Engineer: The target is the ribonuclease E inhibitor RraB from Gammaproteobacteria: MITKDSLIEMFNNISINTDWDMSKPMLWGYFFTDSNKEKLEKIAPLLEAEGYRVIDIYLSDKDTPNDIDLWWLHIEKIEIHTPDTLLKSNAFFYKFAENNNIDSYDGMDVGPISNIQPNH

The starting antibody Fv, numbered sequentially along each chain, is: VH: QVQLVQSGAEVKKPGASVKVSCKASGYTYTYYLMNWVRQAPGQGLEWMGWIFPADGETNYAQKVQGRVTMTADTSTSTAYMDLRSLRSDDTAVYYCARSRPRDRESNHGPRIVWGQGTTVTVSS VL: DIVMTQTPLSLSVTPGQPASISCKSSQSLVDIFGKTQLYWYLQKPGQPPQLLIYEVSNRKSGVPDRFSGSGSGTDFTLKISRVEAEDVGIYYCMQSLKDPWTFGQGTKVEIK

Structure prediction before any mutation:
């Protein structure tokens, strides 16, 4: 489970590694995983009702041909976060996954609003 | 399963152009970067750039800036690398490689996947 | 650009003996989530590079457990506990934290 300390560290890493202004809106992505695609399809409209945009439900990579299917649900929202508000959002996503029998809330990403570009 | 299948070997003269294709399958093409990396004979690996098929954005290595065009056809899930004004030192194996567009807090993140390579020989 | 420096550039190893390859980066490879974007590849003769280790120490599924990665900061190590004939090739470390991706010079591993 993502801790407040790990989110504080994440914001510190952002300030060191990027020129982003985290006091401004950013594009935040959130990810759920399940072995059953249909479970993810059922929760997608519920997350839209909470104000998130559903981007896709897609099959994860396999390292070998025999790996079990793992499906991803990718949602996003333009918003401002602090470590505290992000902790609250993550807590909601963990509980949401549990309540809907989703295998995992599997993390987040963040970047500038205008596009999804790597900040490599 | 994720696969990247590249076009066949090419032999070119200096001053010509080459267009290498990379057909992707087994994943949602528009959600990942397609990188191009080359390897001259007996040398290490050199990154050339990437394209993001979702919006067509590109980032090119400085060394090939102005001579390379990377494109993507989302209807066929195929990426292309067009290298112009070929020189003998462009002789290399060219690889496509899929990567994530952003870092992610995740237990099951997708990995970089490589194509089989395309040999381009530039000789008079 | 992030410079990746591998040592040694060549290893000749008796079958069954260990091998160790060092990779040093010119700066931290830690991303915004605290993950280190350092990878190890094996390029067997006549083949494309094959992923062995991702994010410093995670073996790709199907990679034998005789391969292990470790490191922190800017110093990374790939170890092969018992080199086998199939392990012959050129090993590369690679960073994907920043554009351009950069690779070590490669370490050629041969059986003696």
């Amino acid at each position: 489970m993502i801790t407040k300390d790990s989110l504080i560290e994440m914001f510190n890493n952002i300030s060191i590694n990027t020129d982003w202004d985290m006091s401004k809106p950013m594009l935040w992505g959130y990810f759920f995983t399940d072995s059953n695609k249909e479970k993810l399809e059922k929760i997608a409209p519920l997350l839209e009702a909470e104000g998130y945009r559903v981007i896709d439900i897609y099959l994860s990579d396999k390292d070998t041909p025999n790996d079990i299917d793992l499906w991803w649900l990718h949602i996003e929202k333009i918003e401002i976060h602090t470590p505290d508000t992000l902790l609250k959002s993550n807590a909601f996503f963990y509980k949401f996954a549990e309540n809907n029998n989703i295998d995992s809330y599997d993390g987040m990403d963040v970047g500038p609003i205008s596009n999804i570009q790597p900040n490599h | 399963q994720v696969q990247l299948v590249q076009s066949g070997a090419e032999v070119k003269k200096p001053g010509a152009s080459v267009k290498v294709s990379c057909k992707a399958s087994g994943y949602t093409y528009t959600y990942y970067l397609m990188n191009w990396v080359r390897q001259a004979p007996g040398q290490g690996l050199e990154w050339m750039g990437w394209i993001f098929p979702a919006d067509g954005e590109t980032n090119y290595a400085q060394k090939v800036q102005g001579r390379v065009t990377m494109t993507a056809d989302t209807s066929t899930s195929t990426a292309y690398m067009d290298l112009r004004s070929l020189r003998s030192d462009d002789t290399a194996v060219y690889y496509c490689a899929r990567s994530r567009p952003r870092d992610r807090e995740s237990n099951h993140g997708p990995r970089i996947v490589w194509g089989q390579g395309t040999t381009v020989t530039v000789s008079s | 650009d992030i410079v990746m420096t591998q040592t040694p550039l060549s290893l000749s190893v008796t079958p069954g003996q260990p091998a160790s390859i060092s990779c040093k980066s010119s700066q931290s490879l830690v991303d915004i989530f605290g993950k280190t974007q350092l990878y190890w590849y094996l390029q067997k003769p006549g083949q494309p590079p094959q992923l062995l280790i991702y994010e410093v120490s995670n073996r790709k599924s199907g990679v034998p457990d005789r391969f292990s990665g470790s490191g922190s900061g800017t110093d990374f190590t790939l170890k092969i506990s018992r080199v086998e004939a199939e392990d012959v090739g050129i090993y590369y470390c690679m960073q994907s934290l920043k554009d351009p991706w950069t690779f070590g010079q490669g370490t050629k591993v041969e059986i003696k």

Analyst: All structures and binding effects discussed here are computed, and none is measured.

Engineer: The first variant is light D99→S, in CDR-L3, where the aspartate has no stable contact with the target. What happens?

Analyst: Predicted binding is improved, and this becomes the running best. Light S99 forms a backbone-to-backbone hydrogen bond with target N119 and rests against H120. The heavy chain also gains contacts along this tail of the target: heavy F52 with N115, heavy E57 with I116, and heavy N59 with the H120 backbone. A small, neutral side chain probably lets the tail settle closer than aspartate does.

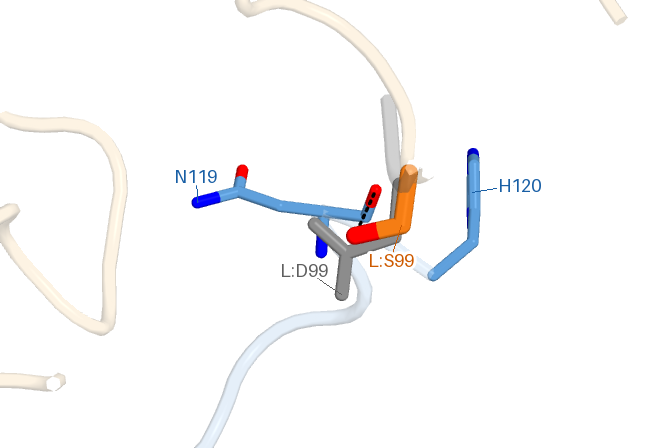
Light D99→S beside target N119 and H120, with the old side chain gray, the new one orange and target residues blue. These views use one predicted model apiece and draw its polar contacts as dashes; the text follows the consensus of the predictions, so the two can differ.

Engineer: Building on that, take heavy E57→V and heavy H108→K together. E57, in CDR-H2, lies against target I116. H108, in CDR-H3, touches target L70, W72 and D106, and hydrogen-bonds to D106.

Analyst: The pair comes out ahead in the prediction, so both mutations are kept. Heavy K108 stays against W72 and forms a salt bridge with D106, while heavy V57 only grazes N115 and Q117. Heavy W50 moves from target I116 to P118, which heavy L33 now meets too. Lysine plausibly suits the site because its aliphatic stem can lie on the tryptophan while its charge reaches the aspartate, but the two mutations cannot be credited separately.

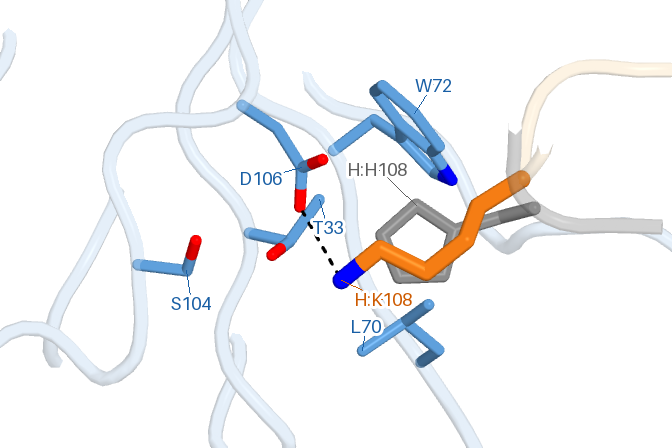
Heavy H108→K with target T33, L70, W72, S104 and D106.

Engineer: What about heavy E105→S, in CDR-H3? The glutamate touches target I2 and M108, and its backbone hydrogen-bonds to that of M108.

Analyst: The modelled interface improves, and S105 joins the running best. It gives up I2 but keeps the backbone pairing and adds a side-chain hydrogen bond to the M108 backbone. A short hydroxyl seems well placed for this strand, and removing a negative charge near target D106 and D109 may also help.

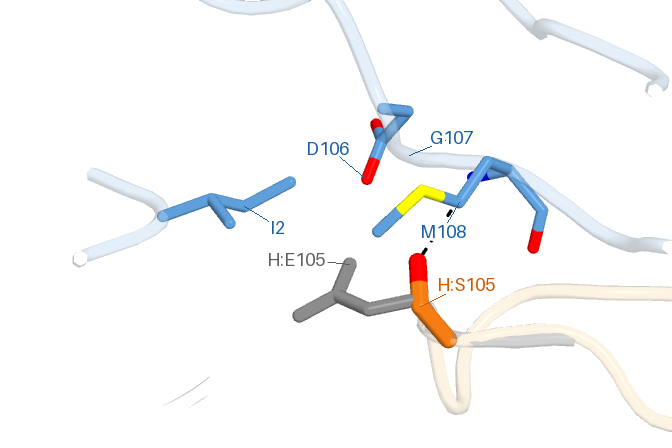
Heavy E105→S with target I2, D106, G107 and M108.

Engineer: In the same loop, heavy R102 hydrogen-bonds to the backbone of target L27 and lies along D109, V110, G111 and N119. How does R102→K fare?

Analyst: It is expected to hurt badly, so arginine stays. Lysine holds no lasting contact, and the binder shifts on the target. Heavy W50 loses P118, heavy F52 loses I116, and heavy S106 loses its hydrogen bond to D106. Positive charge alone is evidently insufficient. The likely requirement is arginine's reach and its flat guanidinium group, which can pack and donate hydrogen bonds at once.

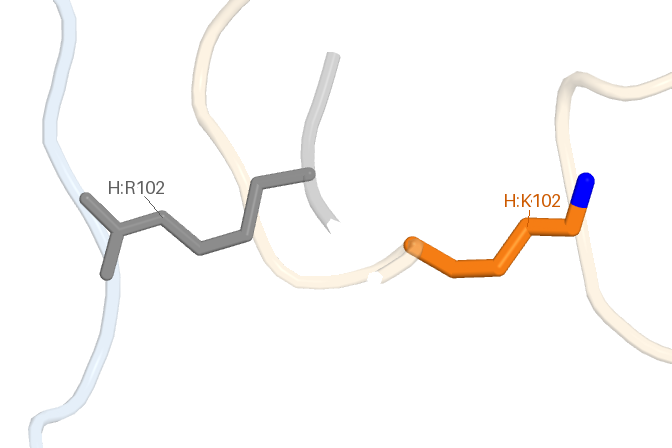
Heavy R102→K, with the earlier binder overlaid on the variant's pose and no target residue near enough to draw.

Engineer: Now heavy L33→I with heavy N59→I. L33, in CDR-H1, sits against target P118, and N59, in CDR-H2, by now only brushes H120.

Analyst: Predicted binding is essentially unchanged, and neither mutation is carried forward. Heavy I33 still meets P118, and heavy I59 has no persistent partner. Either aliphatic side chain seems able to cover the proline, and position 59 has little contact to lose.

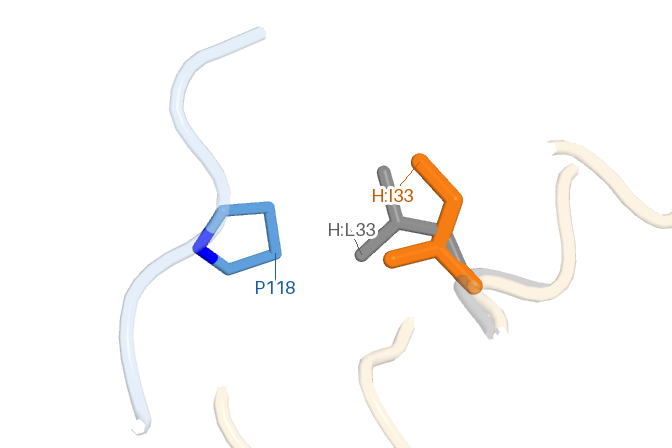
Heavy L33→I next to target P118.

Engineer: Another pair is heavy G109→N and light F33→L. The glycine, in CDR-H3, is in slight contact with target W72. The phenylalanine, in CDR-L1, rests on target M10, M108 and D109.

Analyst: This variant falls far behind in the prediction and is dropped. Heavy N109 still only skims W72, and light L33 keeps M10 and D109 but loses M108. Heavy R102 also loses its hydrogen bond to L27 and its contacts with V110 and G111. Leucine may be too small to span the methionines, or replacing glycine may distort the loop that carries R102. With both changed at once, the cause stays open.

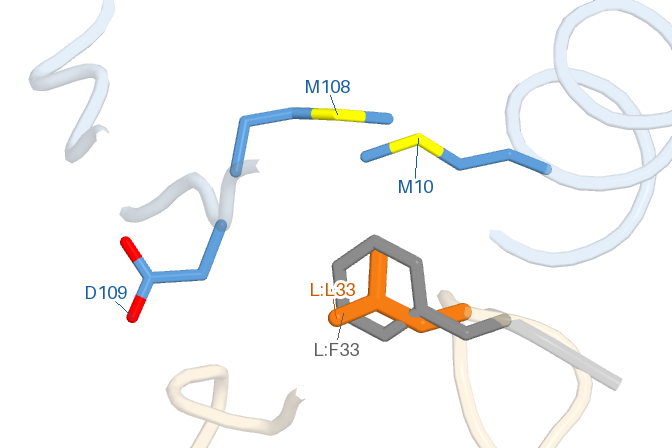
Light F33→L with target M10, M108 and D109.

Engineer: Heavy V57, in CDR-H2, has no regular contact with the target in the running best. Does V57→I make a difference?

Analyst: The prediction stays about level, so valine remains. Isoleucine just reaches target I116, and such a glancing contact probably buries too little surface to matter.

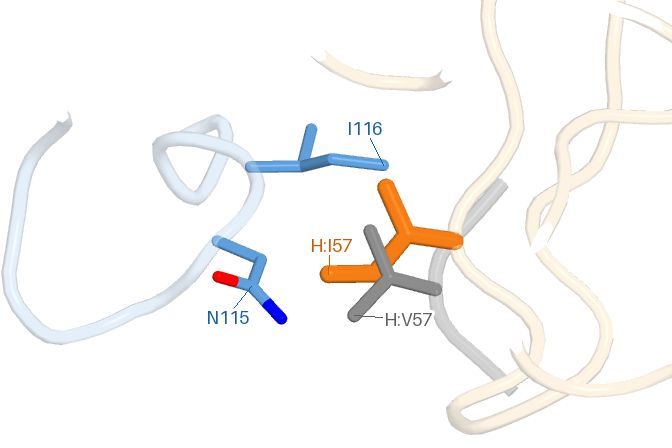
Heavy V57→I near target N115 and I116.

Engineer: Back to heavy R102, with its hydrogen bond to the target L27 backbone and its contacts with D109 through G111 and N119. What does R102→N do?

Analyst: Predicted binding is sharply reduced, and the running best stands. The variant has no reliably predicted placement on the target, so its contacts cannot be described. Asparagine can donate hydrogen bonds but is short and neutral. Taken with lysine, this suggests that the site needs arginine's length, shape and bonding together.

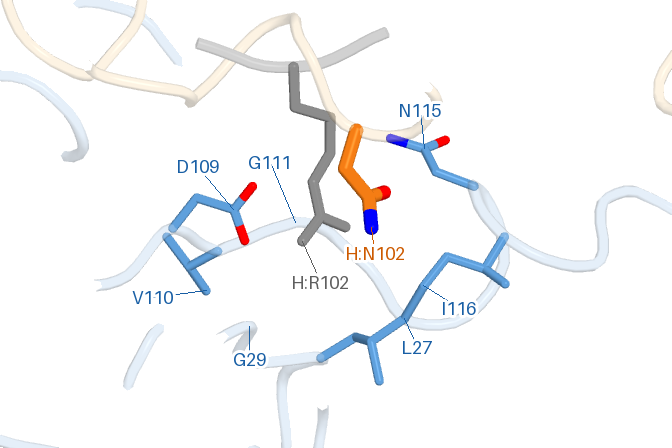
Heavy R102→N with target L27, G29, D109, V110, G111, N115 and I116.

Engineer: And light L97→T, in CDR-L3? The leucine makes only faint contact with target N119 and H120.

Analyst: There is little change in predicted binding, and leucine is retained. Threonine stays marginally in touch with N119. Elsewhere, heavy R102 picks up target Q117, while light I32 loses its backbone hydrogen bond to N13. Position 97 appears too peripheral for this swap to count.

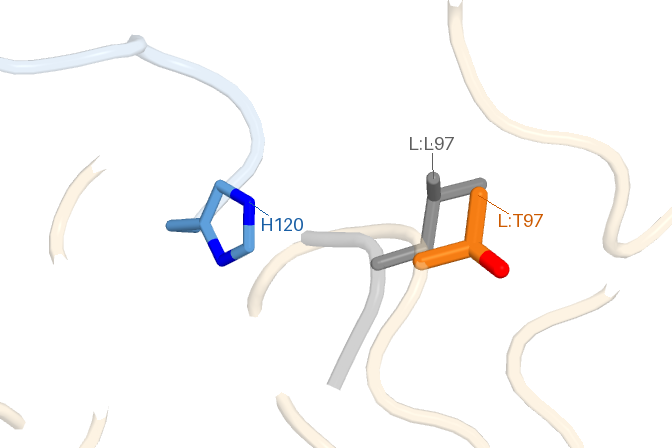
Light L97→T near target H120.

Engineer: Heavy S106, in CDR-H3, hydrogen-bonds to target D106. Suppose we take S106→R.

Analyst: The modelled interface deteriorates, so serine stays. Arginine lies against D106, but the hydrogen bond is gone and no salt bridge replaces it. The aspartate already pairs with heavy K108, and the long side chain probably overshoots a partner that serine meets at close range. Opposite charges still need a geometry that brings them together.

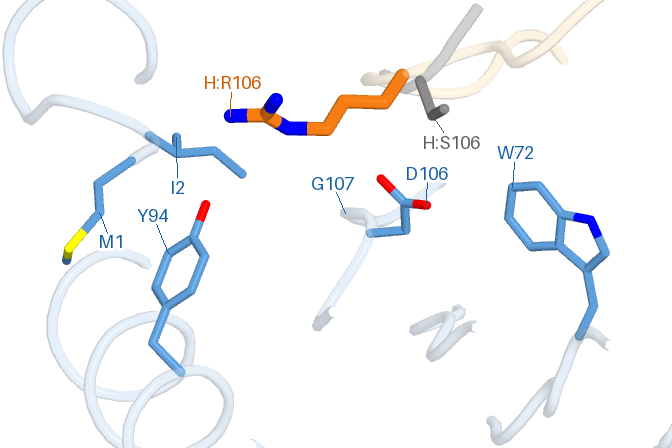
Heavy S106→R with target M1, I2, W72, Y94, D106 and G107.

Engineer: Heavy P101, also in CDR-H3, rests on target P118 and shares a backbone hydrogen bond with N119. What is predicted for P101→I?

Analyst: It comes out roughly even and is not adopted. Isoleucine gives up those contacts and only brushes N115 and Q117, while heavy L33 and W50 both lose P118. The contacts do not explain why this costs so little, though the target's tail may be able to lie in more than one way.

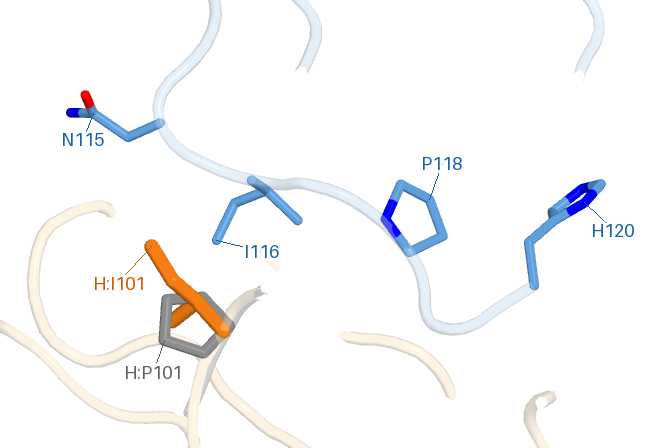
Heavy P101→I with target N115, I116, P118 and H120.

Engineer: Consider heavy K108→D with light I32→L. The CDR-H3 lysine lies on target W72 and forms a salt bridge with D106. The CDR-L1 isoleucine touches target N13, I14 and W20, with a backbone hydrogen bond to N13.

Analyst: Together they are expected to hurt, and both are left out. Light L32 keeps the same contacts. Heavy D108 still touches W72, but the salt bridge disappears, and heavy S106 trades its hydrogen bond to D106 for contact with W72. Placing a negative charge beside target D106 is the likelier cause, although no variant tests it alone.

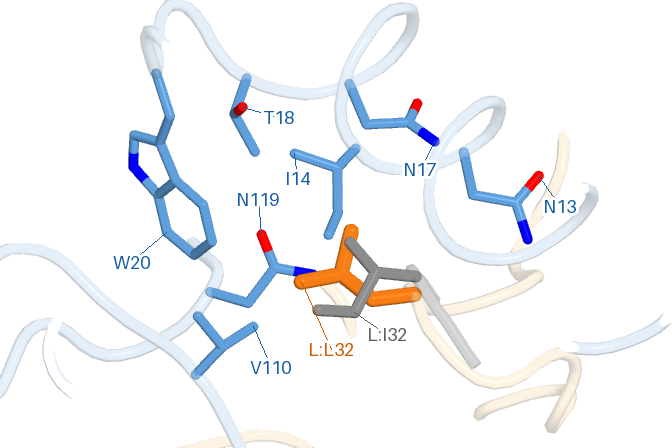
Light I32→L with target N13, I14, N17, T18, W20, V110 and N119.

Engineer: How about heavy D55→S, in CDR-H2, where the aspartate just grazes target N115?

Analyst: Predicted binding holds about steady, and the running best keeps aspartate. Serine has no consistent contact. This position probably faces mostly solvent, so removing its charge does little.

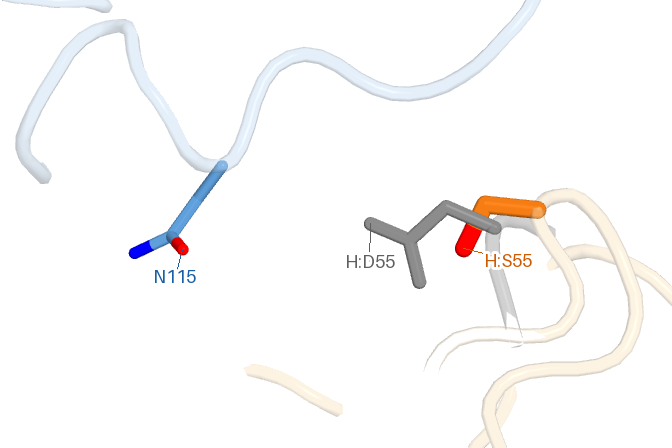
Heavy D55→S near target N115.

Engineer: Heavy R100, in CDR-H3, has only a slight contact with target H120. What follows from R100→N?

Analyst: The variant is neither ahead nor behind in the prediction, so R100 stays. Asparagine makes no stable contact. The same substitution is very costly in the prediction at heavy 102, which suggests that an arginine's value here depends on how closely it engages the target.

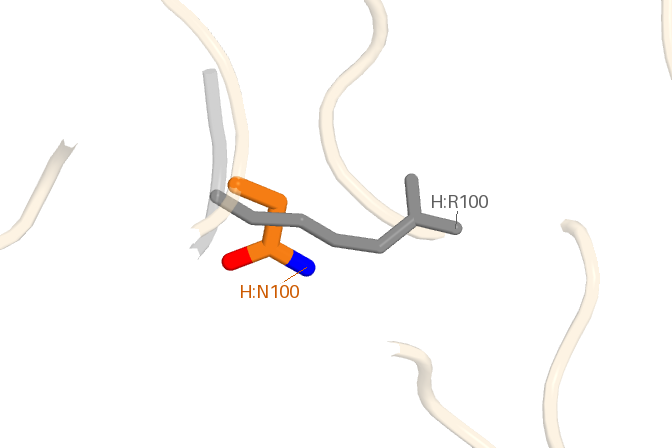
Heavy R100→N, with no target residue close enough to be drawn.

Engineer: Then there is heavy D103→E, in CDR-H3. The aspartate lightly touches target D109, N119 and H120.

Analyst: The modelled interface is about as good as before, and the mutation is not kept. Glutamate only skims D109, and heavy L33 loses P118. The longer side chain keeps the same charge and finds no new partner, which likely explains the small effect.

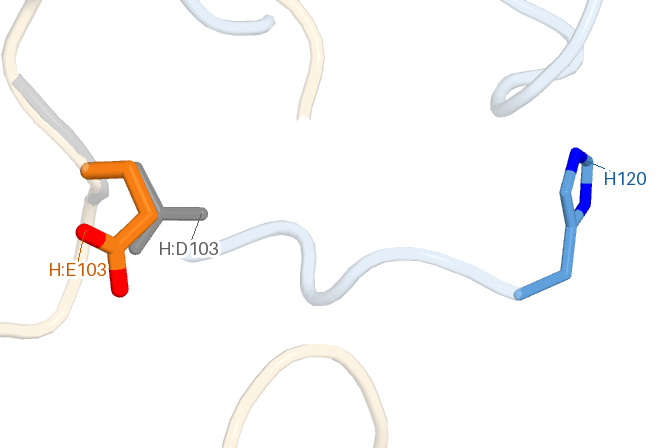
Heavy D103→E near target H120.

Engineer: Which design is best overall?

Analyst: The one combining light D99→S with heavy E57→V, H108→K and E105→S. Its predicted binding is greatly improved over the start, and its interface is modelled with confidence: VH: QVQLVQSGAEVKKPGASVKVSCKASGYTYTYYLMNWVRQAPGQGLEWMGWIFPADGVTNYAQKVQGRVTMTADTSTSTAYMDLRSLRSDDTAVYYCARSRPRDRSSNKGPRIVWGQGTTVTVSS VL: DIVMTQTPLSLSVTPGQPASISCKSSQSLVDIFGKTQLYWYLQKPGQPPQLLIYEVSNRKSGVPDRFSGSGSGTDFTLKISRVEAEDVGIYYCMQSLKSPWTFGQGTKVEIK

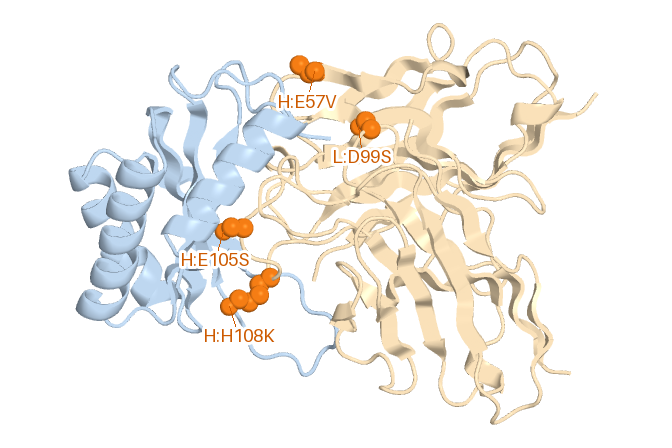
The whole final complex, with the target pale blue, the binder pale orange and the side chains that differ from the start as orange spheres.

Engineer: So what does this target want from a binder?

Analyst: The predictions favor a CDR-H3 fitted closely to the target strand from D106 to G111. That means arginine at heavy 102, reaching the L27 backbone, and serines at heavy 105 and 106, bonding to the M108 backbone and to D106. Lysine at heavy 108 suits W72 and D106. Near the target's tail, they favor a small, neutral serine at light 99.

The modelled interface also uses an aliphatic side chain at light 32 against target I14 and W20, and phenylalanine at light 33 across M10 and M108. Heavy R98 and R111 pair with target D61 and D63, heavy R104 meets F31 and Y58, and heavy T28 and Y31 meet the I55–D56 stretch, though no variant changes those heavy residues.

The predictions argue against lysine or asparagine at heavy 102 and arginine at heavy 106. On the less certain evidence of paired mutations, they also disfavor an acid at heavy 108, and replacing heavy G109 while shrinking light F33. The substitutions at lightly engaged positions, such as heavy 55, 100 and 103 and light 97, leave predicted binding about where it is.